Editing a nanobody against a Methylobacterium protein

The target is a DUF6894 domain-containing protein from Methylobacterium.

Target sequence: MPRYYFHYQDHVTSLDEDGLELADQHAARVQAVVAAAEMLKDLGGTFWDSPNWRFWVTDESGAEVCALRIAPG

Starting nanobody, numbered sequentially along the chain: QVQLVESGGGLVQAGGSLRLSCAASGFTFSRSTARWYRQAPGKEREWVAAIDVSSGSTYYADSVKGRFTISRDNAKNTVYLQMNSLKPEDTAVYYCNVFRFRVTSPSGNYWGQGTQVTVSA

Folding the sequences together gives this model.
């Protein structure tokens, strides 16, 4: 199964070194939405302490599969 | 489970230095970022510095670049903030934050109690 890497950035860029094996790009895009939602849930009110969040997924070649931007309005 | 304890705050004259420590327990460095925030009375909390614990990459707010240095000691499970050339406007409570990102399970977001830094003119 292909491996996908789940990265995020606010003040800090955190690159995924381990990755996750998933069936295809669609499965990776679904997991990206789920992971971002769980991240927001765990941040809760502290979400407001950072200016914005970018969350993106790459494949084994480093090509971007999808990206999400989440910011205070 | 995870506990963060800040220390090293105090009163110092302008131009002086302080070293803050953030000791973590119950924390595993699988994928975490450590951050320092500060909050002055009547102001919103602001980000100061960050380190990606696994890569060691460091990041700084413009207001502290060249004066503050964030670092880590993996053996002591501790993150430091070396603050040099301190100014009265650096006066604040400084908070340690650790964010542990997990792809397939809940992430962790942990805060310390804060440590006071007061810089006199």
């Amino acid at each position: 199964m292909p491996r996908y890497y789940f990265h995020y950035q606010d003040h800090v860029t955190s690159l995924d070194e381990d990755g996750l094996e998933l069936a295809d790009q669609h499965a990776a895009r679904v997991q990206a939405v789920v992971a971002a939602a769980e991240m927001l849930k765990d941040l809760g009110g502290t979400f407001w302490d950072s200016p914005n969040w970018r969350f993106w997924v790459t494949d084994e070649s480093g090509a971007e599969v999808c990206a999400l931007r989440i910011a205070p309005g | 489970q995870v506990q963060l304890v800040e220390s090293g705050g105090g009163l110092v004259q302008a131009g002086g230095s302080l070293r803050l420590s953030c000791a973590a327990s119950g924390f595993t460095f699988s994928r975490s970022t450590a951050r320092w925030y500060r909050q002055a009375p009547g102001k919103e909390r602001e980000w100061v510095a960050a380190i990606d614990v696994s890569s060691g990459s460091t990041y700084y707010a413009d207001s502290v670049k060249g004066r503050f240095t964030i670092s880590r000691d993996n053996a002591k499970n501790t993150v430091y903030l070396q603050m040099n050339s301190l100014k009265p406007e650096d006066t604040a409570v400084y908070y340690c934050n650790v964010f542990r990102f997990r792809v397939t399970s809940p992430s962790g977001n942990y805060w310390g109690q804060g440590t006071q830094v007061t810089v006199s003119a």

All structures and binding effects described here are computed, not measured.

1. Is T33->F an edit I'd regret ordering? No, it is predicted to improve binding. In the binder's CDR1, threonine hydrogen-bonds to target Y8 and touches V12. Phenylalanine gives up that bond and lies across target V12 and S14, suggesting that covering this loop is worth more than the polar contact. Nearby, binder R31 trades its hydrogen bonds for a salt bridge to target D18, and binder R100 bonds to target S14. This mutant becomes the reference, the best design so far, on which new edits are made and judged.

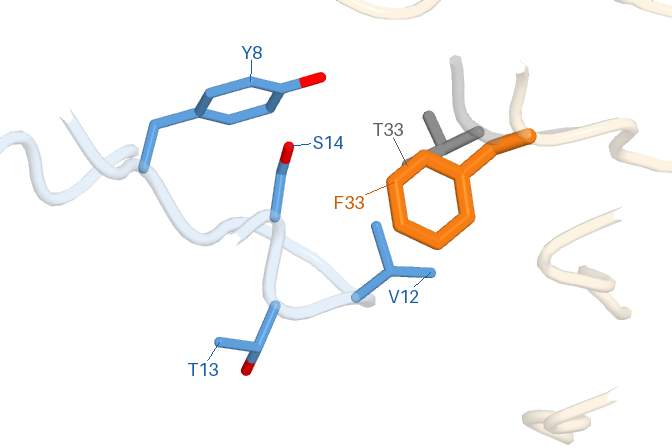
T33->F beside target Y8, V12, T13 and S14, with the old side chain gray, the new one orange and target residues blue. The close-ups each come from a single predicted structure, whose polar contacts are dashed; some don't hold up in repeat predictions, and the text doesn't count them.

2. Were the binder to carry A50->I, how would it fare? Likely far worse than the reference. The CDR2 alanine only grazes target V12, whereas isoleucine presses against H11 and V12, and binder R100 loses its hydrogen bonds to target S14 and L15. A bulky, branched side chain may crowd this loop despite adding contact.

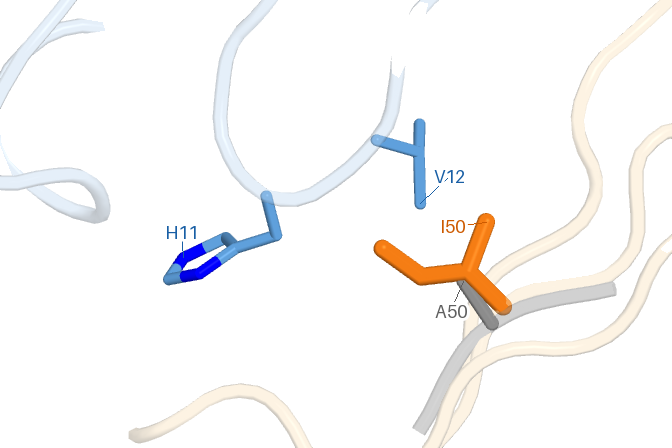
A50->I with target H11 and V12.

3. Is F99->V likely to strengthen binding? No, it probably weakens it greatly. The CDR3 phenylalanine rests against the target's helical residues D42 and L43. With valine, no reliable bound structure emerges, perhaps because the short side chain cannot reach the surface that the ring covers.

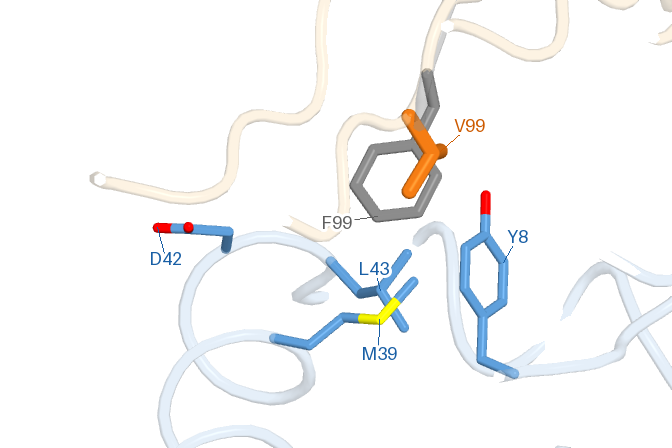
F99->V with target Y8, M39, D42 and L43.

4. Would I regret ordering F101->V? Probably, since predicted binding gets much worse. Binder F101, in CDR3, nestles among target Y8, A35, E38, M39 and F55, and its backbone hydrogen-bonds to Y8. The valine mutant cannot be placed on the target with confidence, which suggests that the ring anchors the binder in this largely hydrophobic patch.

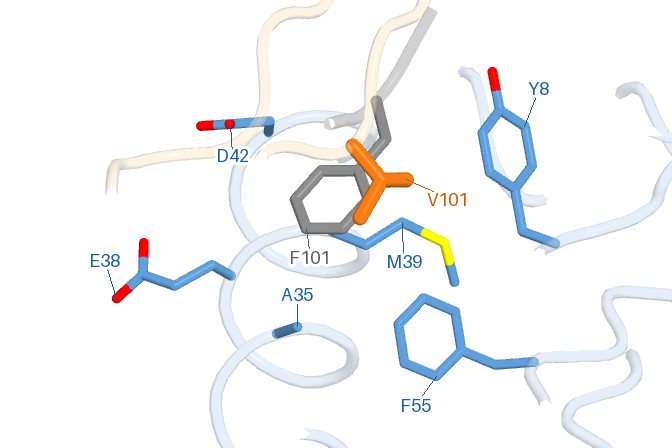
F101->V with target Y8, A35, E38, M39 and F55.

5. How would a binder carrying F101->L fare? Likely far worse than the reference. Leucine still meets target Y8 and F55 on the strands, but loses the helical A35, E38 and M39, along with the backbone bond to Y8. Being hydrophobic is apparently not enough here, and the breadth of a flat ring may be needed to span strand and helix.

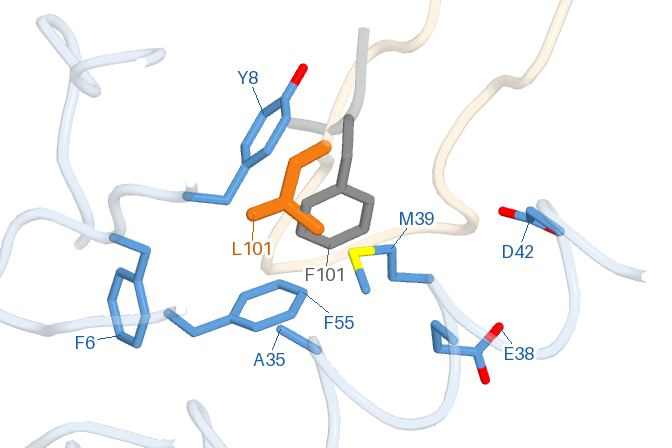
F101->L with target Y8, A35, E38, M39 and F55.

6. Is S107->T likely to tighten binding? No, it probably weakens it. The CDR3 serine hydrogen-bonds to target D42, while threonine sits against that residue and bonds through its backbone. Binder F99 also loses touch with target D42, and binder R100 lets go of target S14 and L15. The added methyl group may nudge CDR3 into a poorer fit.

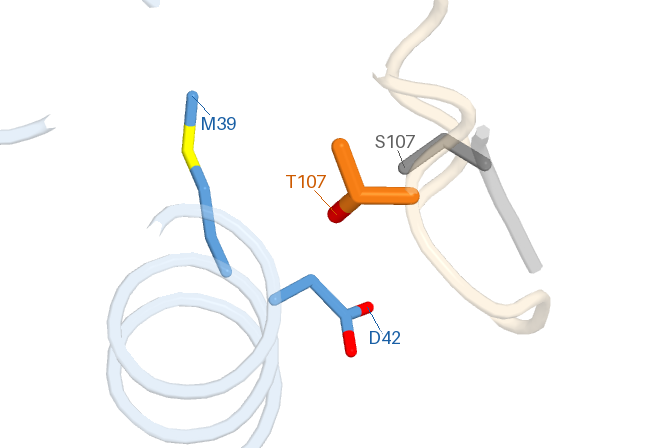
S107->T with target M39 and D42.

7. Is F99->Q something I'd regret ordering? Probably, as binding is expected to fall sharply. The ring that meets target D42 and L43 gives way to a flexible, polar amide, and no dependable complex is predicted. Since valine fares badly too, the position seems to need a large nonpolar surface that neither replacement supplies.

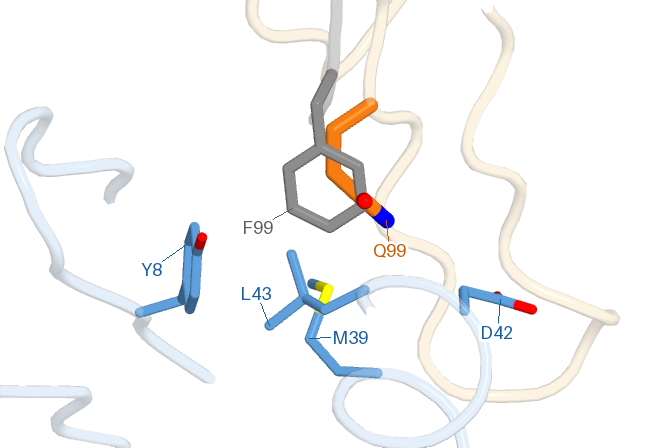
F99->Q with target Y8, M39, D42 and L43.

8. Were the binder to carry F33->L + R100->L, how would it compare? Likely far worse than the reference. Binder L33 keeps contact with target V12 and S14 and adds Y8. In CDR3, however, leucine cannot reproduce the arginine's hydrogen bonds to target S14 and the L15 backbone, and it finds no lasting contact. Binder F101 also loses its backbone bond to target Y8. This mutant alone cannot divide the cost between the edits.

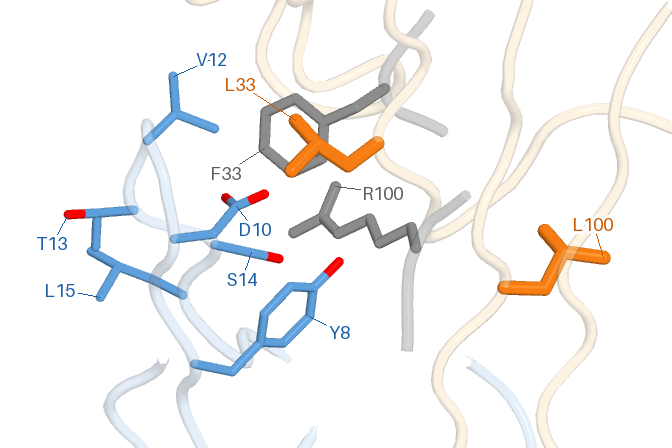
F33->L + R100->L with target Y8, V12, S14 and L15.

9. Is F33->L by itself likely to strengthen binding? No, it probably weakens it. Leucine touches target V12 and S14 just as phenylalanine does, so the difference may lie in how well a flat ring covers them. The drop is smaller than in mutant 8, suggesting that R100->L adds harm of its own there.

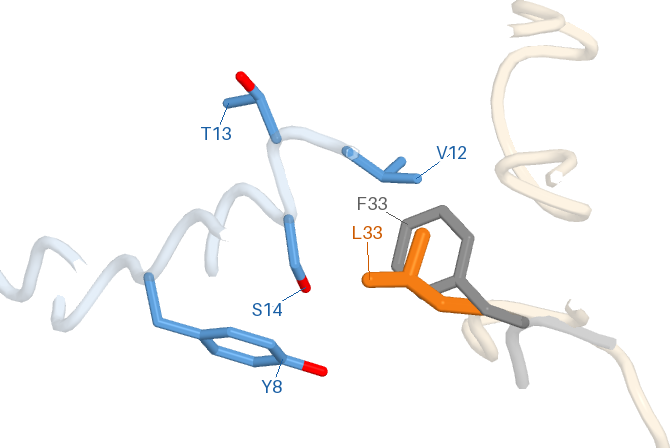
F33->L with target Y8, V12, T13 and S14.

10. Would I be sorry to have ordered A50->L + F101->I? Probably, because modelled binding is much worse. The pair adds bulk beside target V12 and removes the ring lying among target Y8, M39 and F55. There is no trustworthy structure to separate the effects, though each edit resembles one that is predicted to be costly alone.

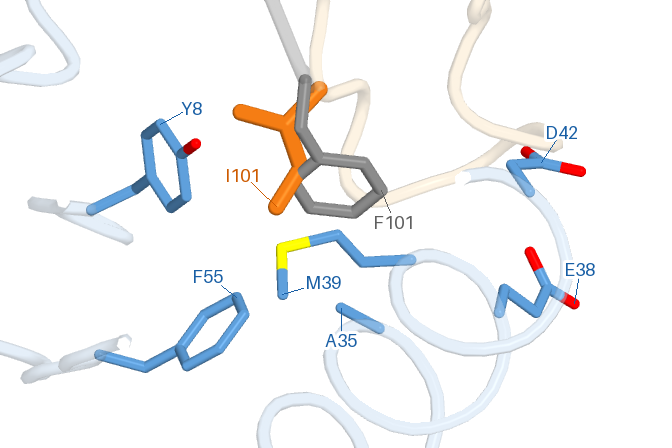
F101->I with target Y8, A35, E38, M39 and F55.

11. How would the binder fare with R35->H + Y59->M? Likely far worse than the reference. In CDR1, the arginine's salt bridge to target D10 becomes a hydrogen bond from histidine. In CDR2, tyrosine rests on target V12, whereas methionine only brushes H11 and V12. Either change, or their combination, could account for the drop.

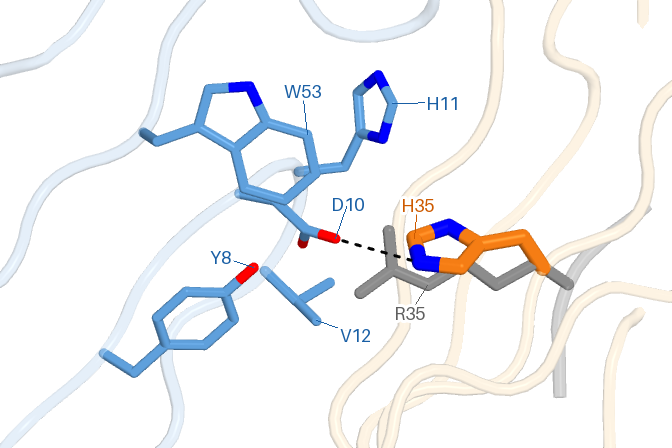
R35->H with target Y8, D10, H11, V12 and W53.

12. Is Y59->H likely to improve binding? No, it probably weakens it. Histidine still meets target V12, although binder R100 loses its bonds to target S14 and L15. A smaller, more polar ring may be a poorer partner than tyrosine for the valine's nonpolar side chain.

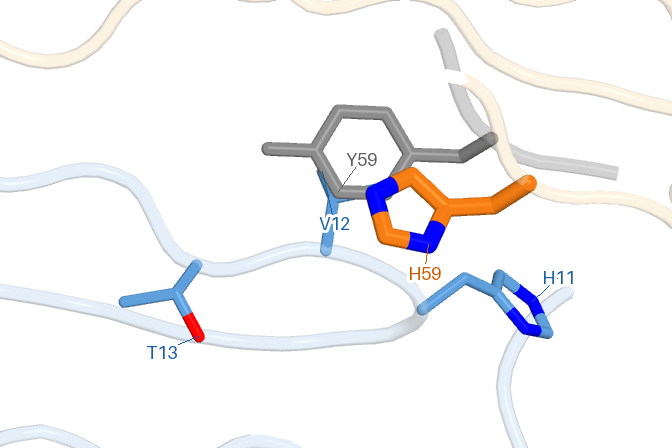
Y59->H with target H11, V12 and T13.

13. Is F29->S + D52->E an order I'd regret? No, it is predicted to improve binding. Neither binder position, 29 in CDR1 or 52 in CDR2, holds a lasting contact with the target before or after. Elsewhere, binder R31 leaves target D18 and regains hydrogen bonds to the S14 side chain and the F6 and S14 backbone. Binder F99 loses contact with target D42, and binder R100 its bond to target S14. The benefit may come indirectly through loop shape, but the contacts do not settle why, or which edit is responsible. Both are carried into the new reference.

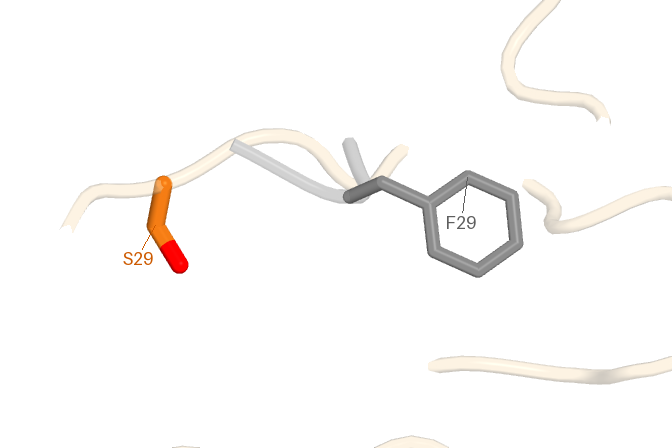
F29->S, with the old binder laid onto the new pose and no target residue close enough to draw.

14. Were this updated binder to carry A50->I, how would it fare? Likely far worse than the reference. Alanine's light touch on target V12 gives way to isoleucine against H11. Binder Y59 comes off target V12, and binder R45 loses its salt bridge to target D49. The similar outcome in two backgrounds supports the idea that there is little room at position 50.

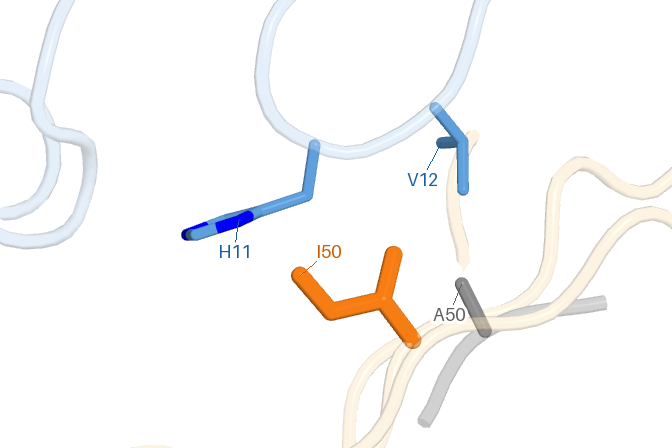
A50->I beside target H11 and V12.

15. Is N109->S likely to strengthen binding? No, it probably weakens it. The CDR3 asparagine hydrogen-bonds to target T46 and to the backbone of D42 and L43, while serine merely leans on D42. The salt bridge from binder R45 to target D49 also disappears. A short hydroxyl side chain seems unable to match the amide's reach and bonding capacity.

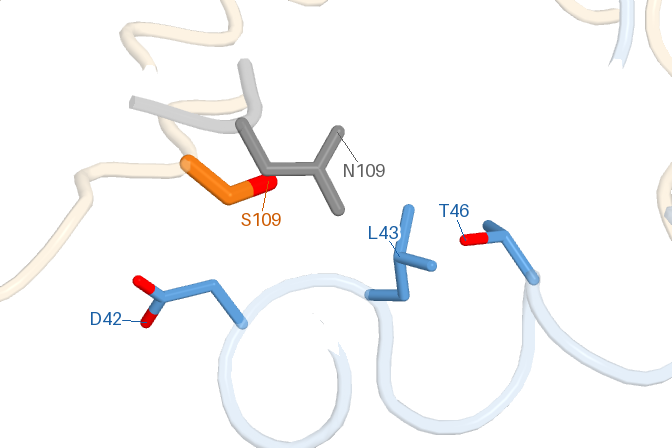
N109->S with target D42, L43 and T46.

16. Would I regret ordering V103->I + S107->K? Probably, as computed binding gets much worse. In CDR3, valine touches target F6 and bonds through its backbone to Q31. Isoleucine touches target F6, L20 and Q31 but lacks that bond. Binder K107 loses the serine's backbone bond to target D42 and hardly reaches it, forming no salt bridge despite the opposite charges. The lost bonds may explain the result, though neither edit is tested alone.

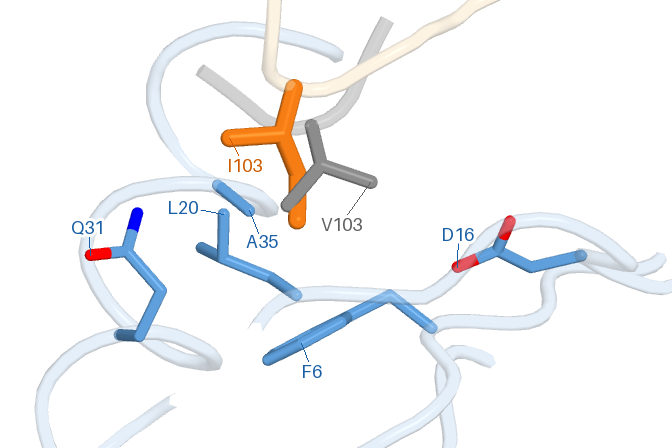
V103->I with target F6, L20 and Q31.

17. How would a binder with F33->W + F101->A compare? Likely far worse than the reference. The edits enlarge the ring beside target V12 and S14 and remove the one among target Y8, M39 and F55, leaving no convincing bound arrangement. Other substitutions at binder position 101 make alanine the natural suspect, so little can be concluded about tryptophan at 33.

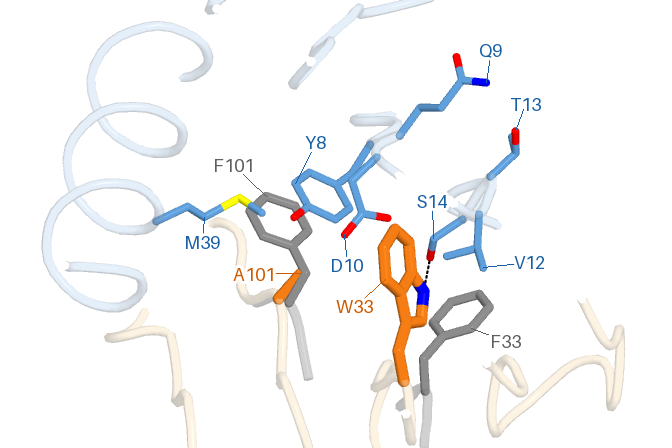
F33->W + F101->A with target Y8, V12, S14 and M39.

18. Is R35->H by itself likely to strengthen binding? Yes, that is the prediction, and the edit is kept. The arginine's salt bridge to target D10 is lost, and histidine only skims V12, so the contacts do not explain the gain. The result casts suspicion on Y59->M in mutant 11, although that mutant also lacks the edits at binder positions 29 and 52.

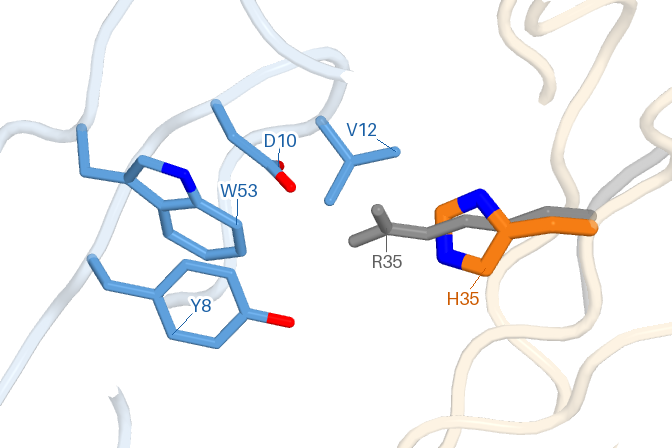
R35->H with target Y8, D10, V12 and W53.

The best design overall is mutant 18, which carries F29->S + T33->F + R35->H + D52->E and is predicted to bind far better than the starting nanobody, with a confidently modelled interface.

Its sequence: QVQLVESGGGLVQAGGSLRLSCAASGFTSSRSFAHWYRQAPGKEREWVAAIEVSSGSTYYADSVKGRFTISRDNAKNTVYLQMNSLKPEDTAVYYCNVFRFRVTSPSGNYWGQGTQVTVSA

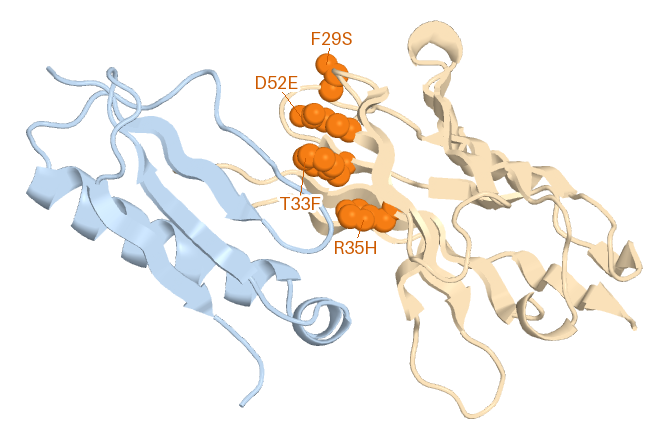
The whole final complex, with the target pale blue, the binder pale orange and the side chains that differ from the start as orange spheres.

What does this target want from a binder? Above all, the predictions favor keeping the CDR3 rings F99 and F101, which together cover target Y8, M39, L43 and F55. Every replacement tried, whether aliphatic or polar, is predicted to cost heavily. Aromatic side chains are also favored along the target loop at V12 and S14, with phenylalanine at binder position 33 and tyrosine at 59. Beside them, position 50 does best as a small alanine.

Around this core, the predictions favor well-placed hydrogen bonds: binder N109 to target D42, L43 and T46, and a compact binder S107 to target D42. The best design also retains binder R31 at target F6 and S14, binder V103 at target F6 and Q31, and the salt bridge from binder R45 to target D49, though none is tested in isolation. At binder position 35, histidine is preferred in the final background even though it gives up a salt bridge. Binder S29 and E52 are supported only as a pair.

The predictions argue against shrinking the rings at binder positions 33, 59, 99 and 101, adding bulk at 50 or 107, shortening N109 and, less directly, putting leucine at 100.